# Reading a minibinder's interface with a capsular polysaccharide phosphotransferase

The starting design is a 71-residue, three-helix minibinder that rests mainly on helices 1 and 3 against its target, the capsular polysaccharide phosphotransferase of Actinobacillus suis.

Target sequence: MNKMNRKFSKLLKNPHIFFRDFLNKKYPIKNTELPFAESEEANLIEAHQKLDKIIQKNTLRQSDIDVVFTWVDGSDPLWQSKYHQYAPNYQANSALYATDIARFEDHNELYYSVHAVLKFMPWVRHIFIVTDNQKPKWLDEAYQEKITLISHQDIIDKEYLPTFNSHVIEAFLHKIPNLSENFIYFNDDVFIARELQAEHFFQANGIASIFMSEKSLTQMRDRGTITPTLSASEYSIRLLNKYYNTNIDSPLVHTYIPLKKSMYELAWQRYEKEILGFLPNKLRTNHDLNFANFLIPWLMYFEGKAMPKIDICYYFNIRSPNALTQYKKLLNKKNIGEQPNSFCANDFNSQKSINNYQNQLFSFLNSYYS

Starting binder: SIIREIQYFIFRMIQMALPVNSEESRKVVKQLIALLERIEKSEDPEEEMEEIFELAEEALELYEEYRKRRR

Predicted structure:
């Protein structure tokens, strides 16, 4: 009687904090990017599809939700000229992987990812594409009511430009004019694999989803070379610990990221000195903060503005022979109605690269979204 | 509203229980769906919300009991 009365009273007073402390702390949800046994994956996909039907039956009104992409065309001669001006000067002081030019190659993934959002997420209010004064070739006047290009110059202070550091760009997304409070951030290598409801990303009460990984940051550090992304996540944990007693050891899975503009504003208020300290880094370093992919989602969680959620996502390197296996699996999953939520088709150097990996990717994307 | 928050609590529990797909977890899911239907059909769900919350918490306790037996 007293425990039930106290829990209900806490729910009435602050529901979001109540759910964080009562349910989410006790029953965390962590997601895998590794293959399941086939029967386990099919069961999880079926369960997620049943949940979608239950949510559709009980649909609630949603606040506006925007989508934000960041994108670069590394084949652009003007961009290459700027990049080479800064990259040789930084190479001695940069992290080992920060100058890997493969990260900047344009594989035209943006076309497919943006169109997947338009097709599978028709409830999205508006799409913003953040770029260095570049325009995708496919983007014409037909999109002007739904898609807006945002230049780095529109959101990043001039003294930090040009920048080739995604951590810097991602720290300024809240500066996009007319951006909704609730928005979903996409890297241009993340793809929606099936129709998803707004409630997958944000509850109607404004609580965001956080897609925690079963991976361990400690184990990742123990296994390999320290990357700028890993170091930036660890630095973000140290900042969170200034206001919370955290024991975070989970990164997020490689997928779309629900974010809140107000939480960006809070982070800038609390950590302005630390933010200003890394903004001059023209290329990724081990001293950057990881804003969109780590700091803000975890800040949202500890502020009672995010809740763990299941996400069924694939992650693979398009240069690896394994990518061909993943393409076949994804096409089969589409054919039998067992699609995951998303896949991330990342591009980084591999000891064994498949020939024509770009053509293989585009052939797959054309087949999947046809 | 608080009844909406109770609906989100129930959705969160269904999300945990559905993948287990055992006879016991399906029973928990059926109980939780019945609570959603009760909210939809009620003439005054806010008057019923404390009872609905208590029944949802009982379903969570049943789920936890099944989860412990599988360990």

Along binder helix 1, E5 hydrogen-bonds to target N205, F9 nestles against target F19, F22 and L23, and I14, Q15 and L18 gather around target L51. Helix 3 stretches from target M4 and F8 to target Y27. All structures and changes in binding here come from prediction, not measurement.

## Q15E/M16F/F53L/L60Q

Q: How does Q15E/M16F/F53L/L60Q, spanning helices 1 and 3, compare with the starting design?

A: Predicted affinity rises sharply. In a shifted pose, E15 trades glutamine's hydrogen bond to the target I310 backbone for one to target H48 and a salt bridge with target K309. Whereas M16 touched target Y27, F16 lies against target L23, I29 and I310, a greasy patch that plausibly suits its ring. L53 meets target F18 and F22, and Q60 hydrogen-bonds to the target L23 backbone. All four replacements, whose effects cannot be separated, carry forward as the current lead.

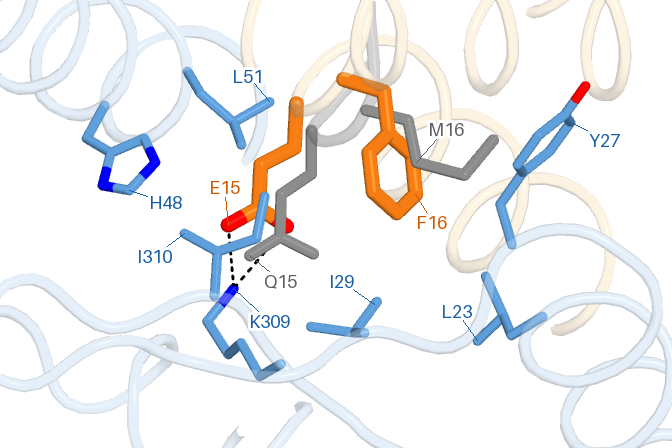
Q15E and M16F, with old side chains gray and new ones orange, among target L23, I29, H48, K309 and I310 in blue. Each close-up shows one of several predicted models, with close polar atoms joined by dashes; some don't hold up in repeat predictions, and the text doesn't count them.

## E15N/L53V

Q: What follows when E15N/L53V shortens two interface side chains?

A: The modelled interaction gets much weaker. The binder sits differently: N15 lacks glutamate's links to target H48 and K309, and V53 leaves target F18 and F22 for target I54. The lost charge may have helped position the binder.

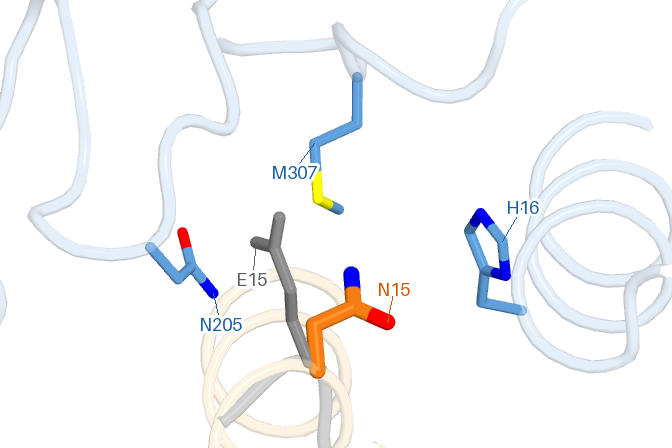
E15N near target H16, N205 and M307, with the old binder laid onto the new pose.

## A56G/E61D

Q: Does trimming helix 3 with A56G/E61D matter?

A: This mutant outperforms the current lead in silico. D61 keeps the salt bridge with target K26 and hydrogen-bonds to target Y27, which E61 simply leaned on. G56 largely gives up alanine's contact with target F22, which binder M13 now touches. Smaller side chains may let the helices settle better. Both replacements join the current lead.

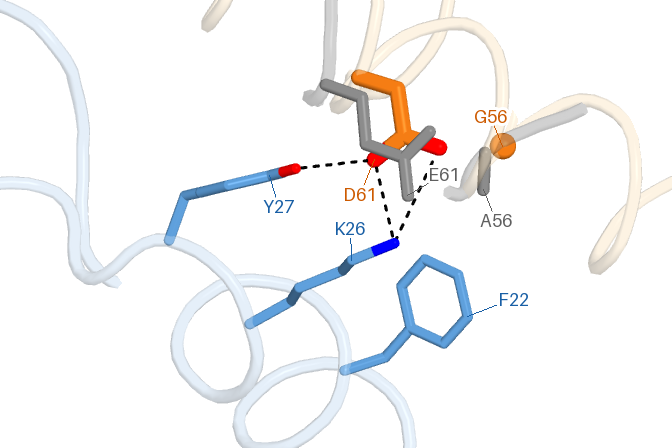
E61D and A56G beside target F22, K26 and Y27.

## F16V/G56F

Q: F16V/G56F removes a ring from helix 1 and adds one to helix 3. What results?

A: Predicted affinity falls steeply, and the binder cannot be placed reliably. Valine may underfill the patch at target L23, I29 and I310, while F56 may crowd target F22.

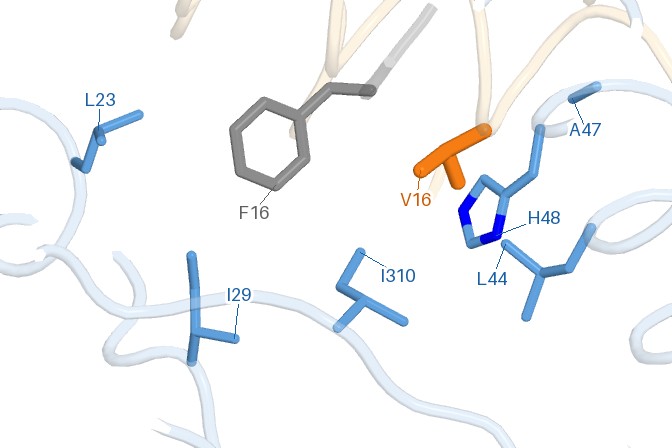
F16V laid onto the earlier design's pose, near target L23, I29 and I310.

## I6W/G56I

Q: How does added bulk from I6W/G56I fare?

A: It scores far below the current lead, with no dependable binding arrangement. Binder I6 and G56 only grazed target F19 and F22, respectively, but light contact need not mean spare room.

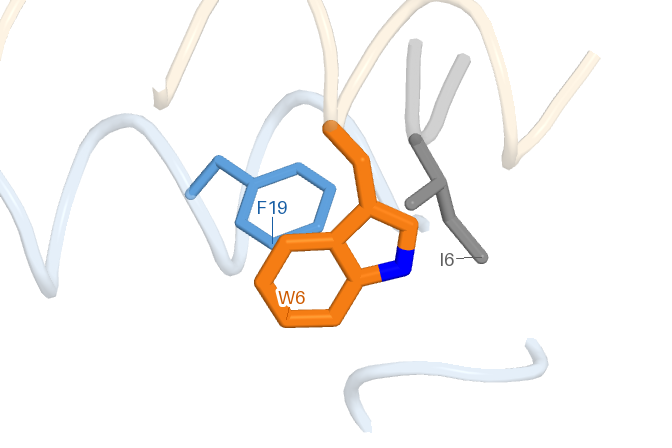
I6W beside target F19.

## R4F/F11Y/E15Q/Y66M

Q: What does R4F/F11Y/E15Q/Y66M, mostly in helix 1, do?

A: It is expected to hurt. The pose shifts, and position 11 leaves target I54, I55 and N58 for target Q203 and M307. Neutral Q15 loses the salt bridge, M66 lacks tyrosine's hydrogen bond to target N43, and position 4 moves from target L60 to target N205 and I207.

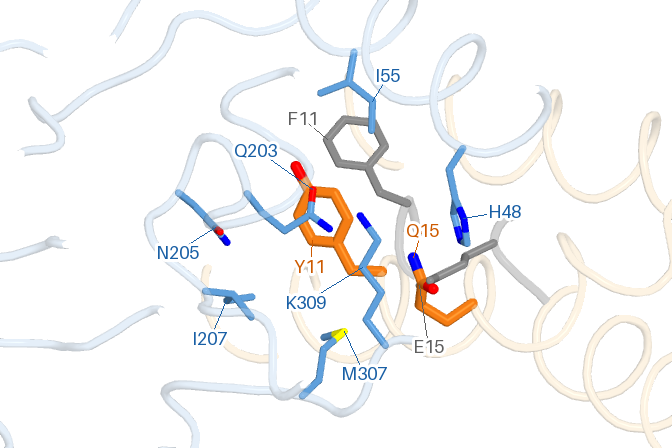
F11Y and E15Q with target H48, I55, Q203, M307 and K309.

## E5I/E15R/L36W/L53R

Q: E5I/E15R/L36W/L53R alters every helix. How does it compare?

A: It underperforms badly in silico, leaving its placement uncertain. R15 would bring positive charge toward target K309, R53 would put a charge against target F18 and F22, and I5 cannot make glutamate's hydrogen bonds. Any of these could contribute.

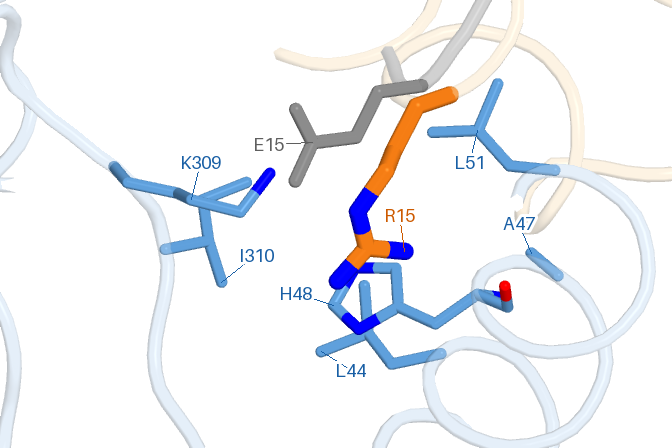
E15R laid onto the earlier design's pose, near target H48, L51 and K309.

## E50K/R70Q

Q: What happens when E50K/R70Q changes charges along helix 3?

A: The modelled interaction becomes far weaker. K50 mostly withdraws from target M4, while Q70 gains contact with target E40. Elsewhere, binder E57 loses its salt bridge with target K26, and binder F16 parts from target I310. These modest changes do not readily explain so large a drop.

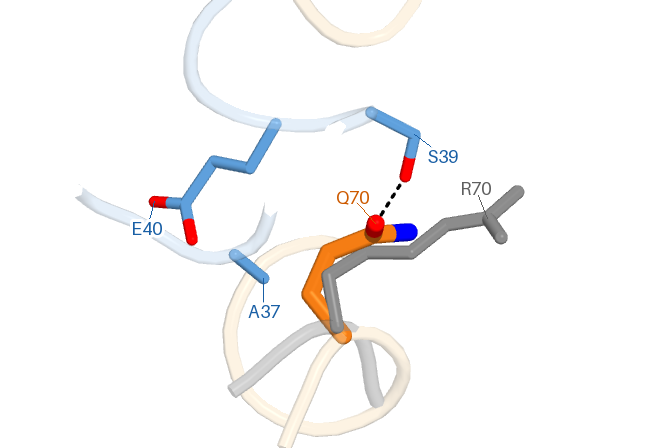
R70Q near target A37, S39 and E40.

## E5D/Y8V

Q: Where does E5D/Y8V, with two smaller side chains on helix 1, land?

A: Predicted affinity is essentially unchanged, and the current lead stays. D5 preserves the hydrogen bonds to target H16 and N205. V8 still touches target Q203 and N205 but lacks tyrosine's bond to the latter's backbone, suggesting that bond is dispensable here.

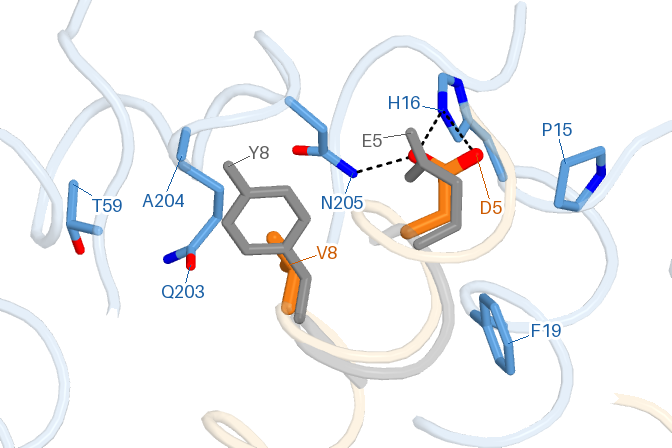
E5D and Y8V with target P15, H16, Q203 and N205.

## R12W/D61E

Q: R12W/D61E adds a ring to helix 1 and restores a helix 3 glutamate. What is the effect?

A: The mutant scores far below the current lead. W12 keeps a hydrogen bond to the target P308 backbone, adds contact with target R20 and M307, and removes a positive charge near target K309, so its contacts do not explain the result. E61 loses aspartate's hydrogen bond to target Y27 and salt bridge with target K26, which may contribute.

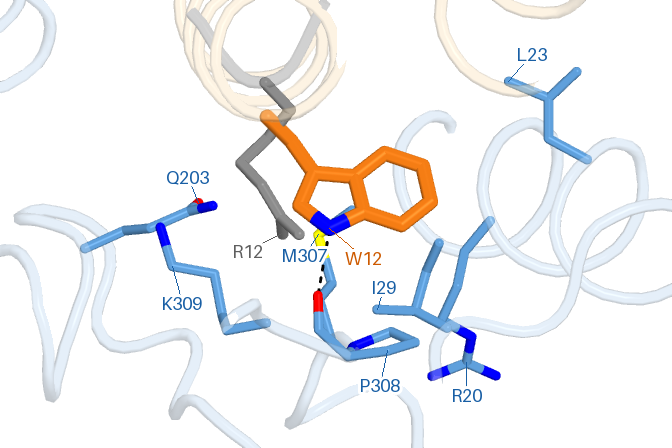
R12W among target R20, L23, M307, P308 and K309.

## Y8A/L18F/E46Y/E64K

Q: Is Y8A/L18F/E46Y/E64K expected to help or hurt?

A: It is expected to hurt. F18 extends leucine's reach to target K50 and I54, but A8 retains only target Q203. Position 46 moves from target F8 to target L11 and L12, which binder I2 relinquishes, while K64 stays against target Y27. The gains apparently fail to offset the losses.

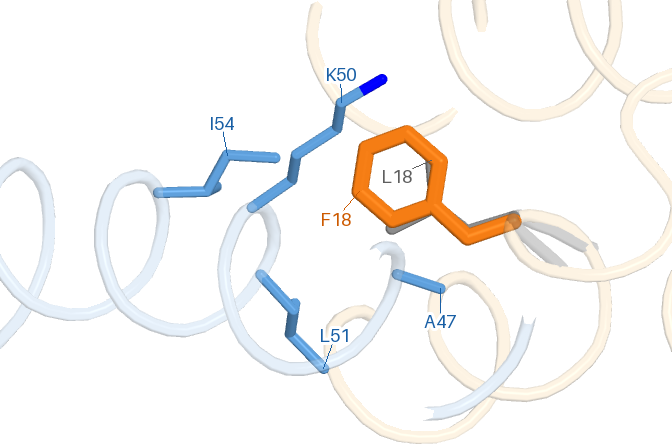
L18F against target A47, K50, L51 and I54.

## E5K/E50Q/Y66R/R67Q

Q: How does the more positively charged E5K/E50Q/Y66R/R67Q perform?

A: It underperforms heavily in silico, and no trustworthy pose emerges. K5 reverses the charge facing target H16 and N205, and Q67 cannot form arginine's salt bridge with target E40. Both are plausible causes, though neither is isolated.

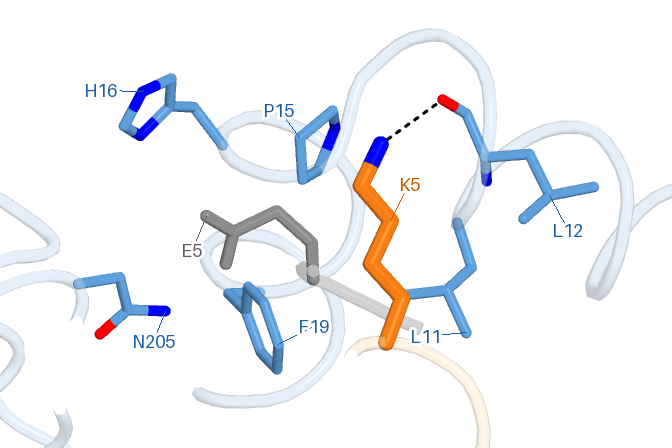
E5K near target P15, H16 and N205.

## I14V/E15Q/F16Y/R67S

Q: What comes of I14V/E15Q/F16Y/R67S, a mostly conservative set?

A: Predicted affinity falls a long way, and the binder adopts another pose. V14 still meets target L51, and Q15 hydrogen-bonds to target H48, but the salt bridges from binder positions 15 and 67 vanish. Y16 leaves the hydrophobic patch and bonds to the target K30 backbone, perhaps because its hydroxyl needs a polar partner.

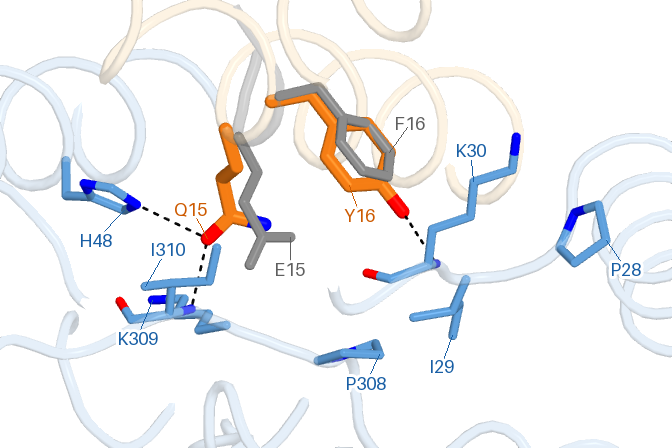
E15Q and F16Y near target K30, H48, K309 and I310, with the old binder laid onto the new pose.

## E5W/L36S

Q: E5W/L36S adds bulk to helix 1 and removes some from helix 2. How does it fare?

A: The modelled interaction weakens greatly. W5 reaches target F19, I207 and M307 but forfeits the hydrogen bonds to target H16 and N205, and binder E15 loses its bond to target H48. Position 36 hardly meets the target, so serine might instead affect the binder's own fold.

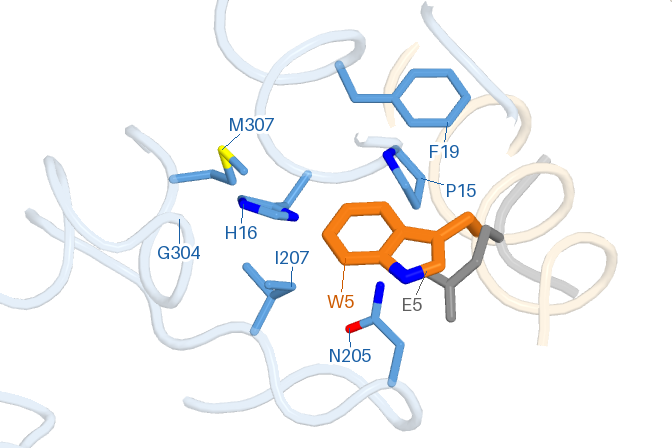
E5W among target H16, F19, N205, I207 and M307.

## Y8W/E15S/F16R/L18F

Q: What does reworking helix 1 with Y8W/E15S/F16R/L18F do?

A: It is expected to hurt considerably. W8 and F18 touch more of the target, but S15 loses the links to target H48 and K309, and R16 only skims target P308 and I310. Extra aromatic contact seems a poor substitute for the E15 and F16 pair.

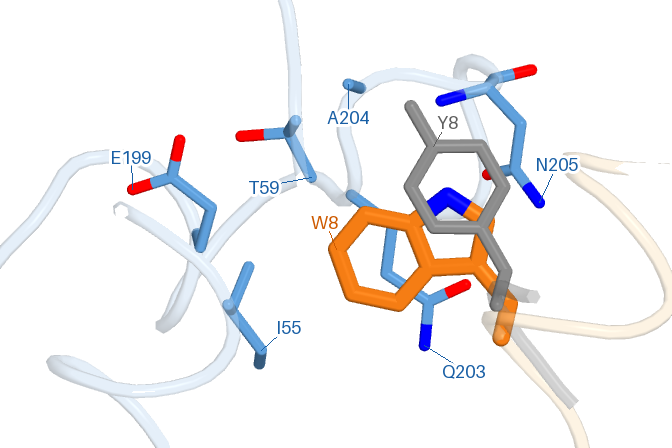
Y8W with target I55, T59, E199, Q203, A204 and N205.

## I2S/E5I/P19S/D61R

Q: How does I2S/E5I/P19S/D61R, in helices 1 and 3, compare?

A: It scores far below the current lead, without a reliable placement. The serines remove nonpolar surface that met target L11, L12 and P15 at one end of helix 1 and target L44 and A47 at the other. I5 lacks a hydrogen-bonding side chain, and R61 may repel target K26.

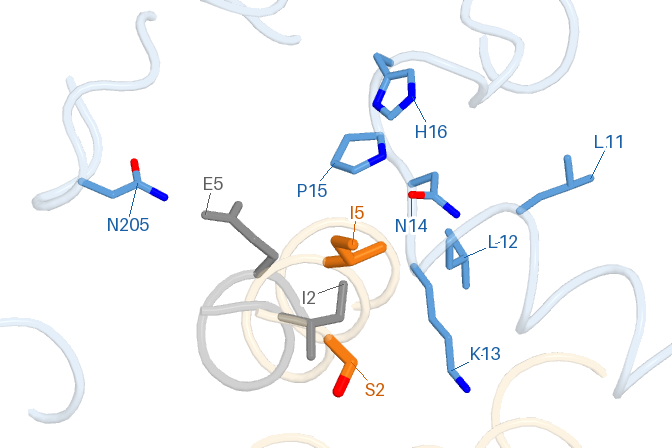
E5I and I2S near target L11, L12, P15, H16 and N205.

## What this target wants

The best design overall carries Q15E/M16F/F53L/A56G/L60Q/E61D, and its predicted affinity is far above that of the start.

Final binder: SIIREIQYFIFRMIEFALPVNSEESRKVVKQLIALLERIEKSEDPEEEMEEILELGEEAQDLYEEYRKRRR

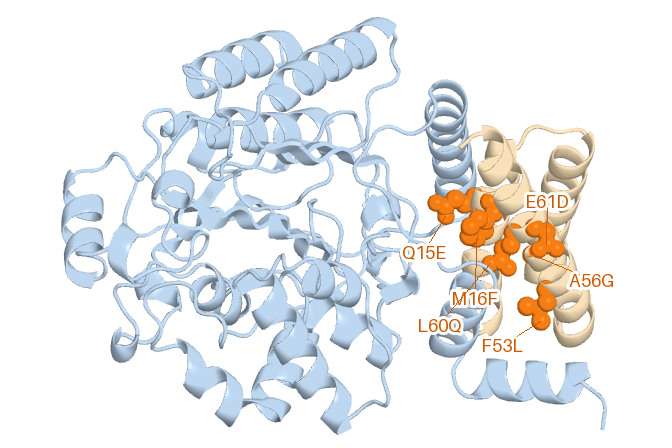
The whole final complex, with the target pale blue, the binder pale orange and side chains that differ from the start as orange spheres.

Because every mutant combines replacements, preferences at single positions are inferences. On binder helix 1, the predictions favor glutamate at 15 for target H48 and K309, phenylalanine at 16 for target L23, I29 and I310, and either acidic residue at 5 for target H16 and N205. Binder I2, F9, F11, I14, L18 and P19 supply the surrounding nonpolar contact, and position 8 tolerates valine alongside D5.

On helix 3, they favor leucine at 53 against target F18 and F22, a tiny residue at 56, glutamine at 60 to reach the target backbone, and aspartate at 61 for target K26 and Y27. Binder E57 and R67 add salt bridges with target K26 and E40.

The predictions disfavor removing the acids at binder positions 5 and 15, making 16 small or polar, and putting bulk at 56. Larger aromatic residues often add contacts, but mutants that gain these while losing polar pairings fare worse in silico.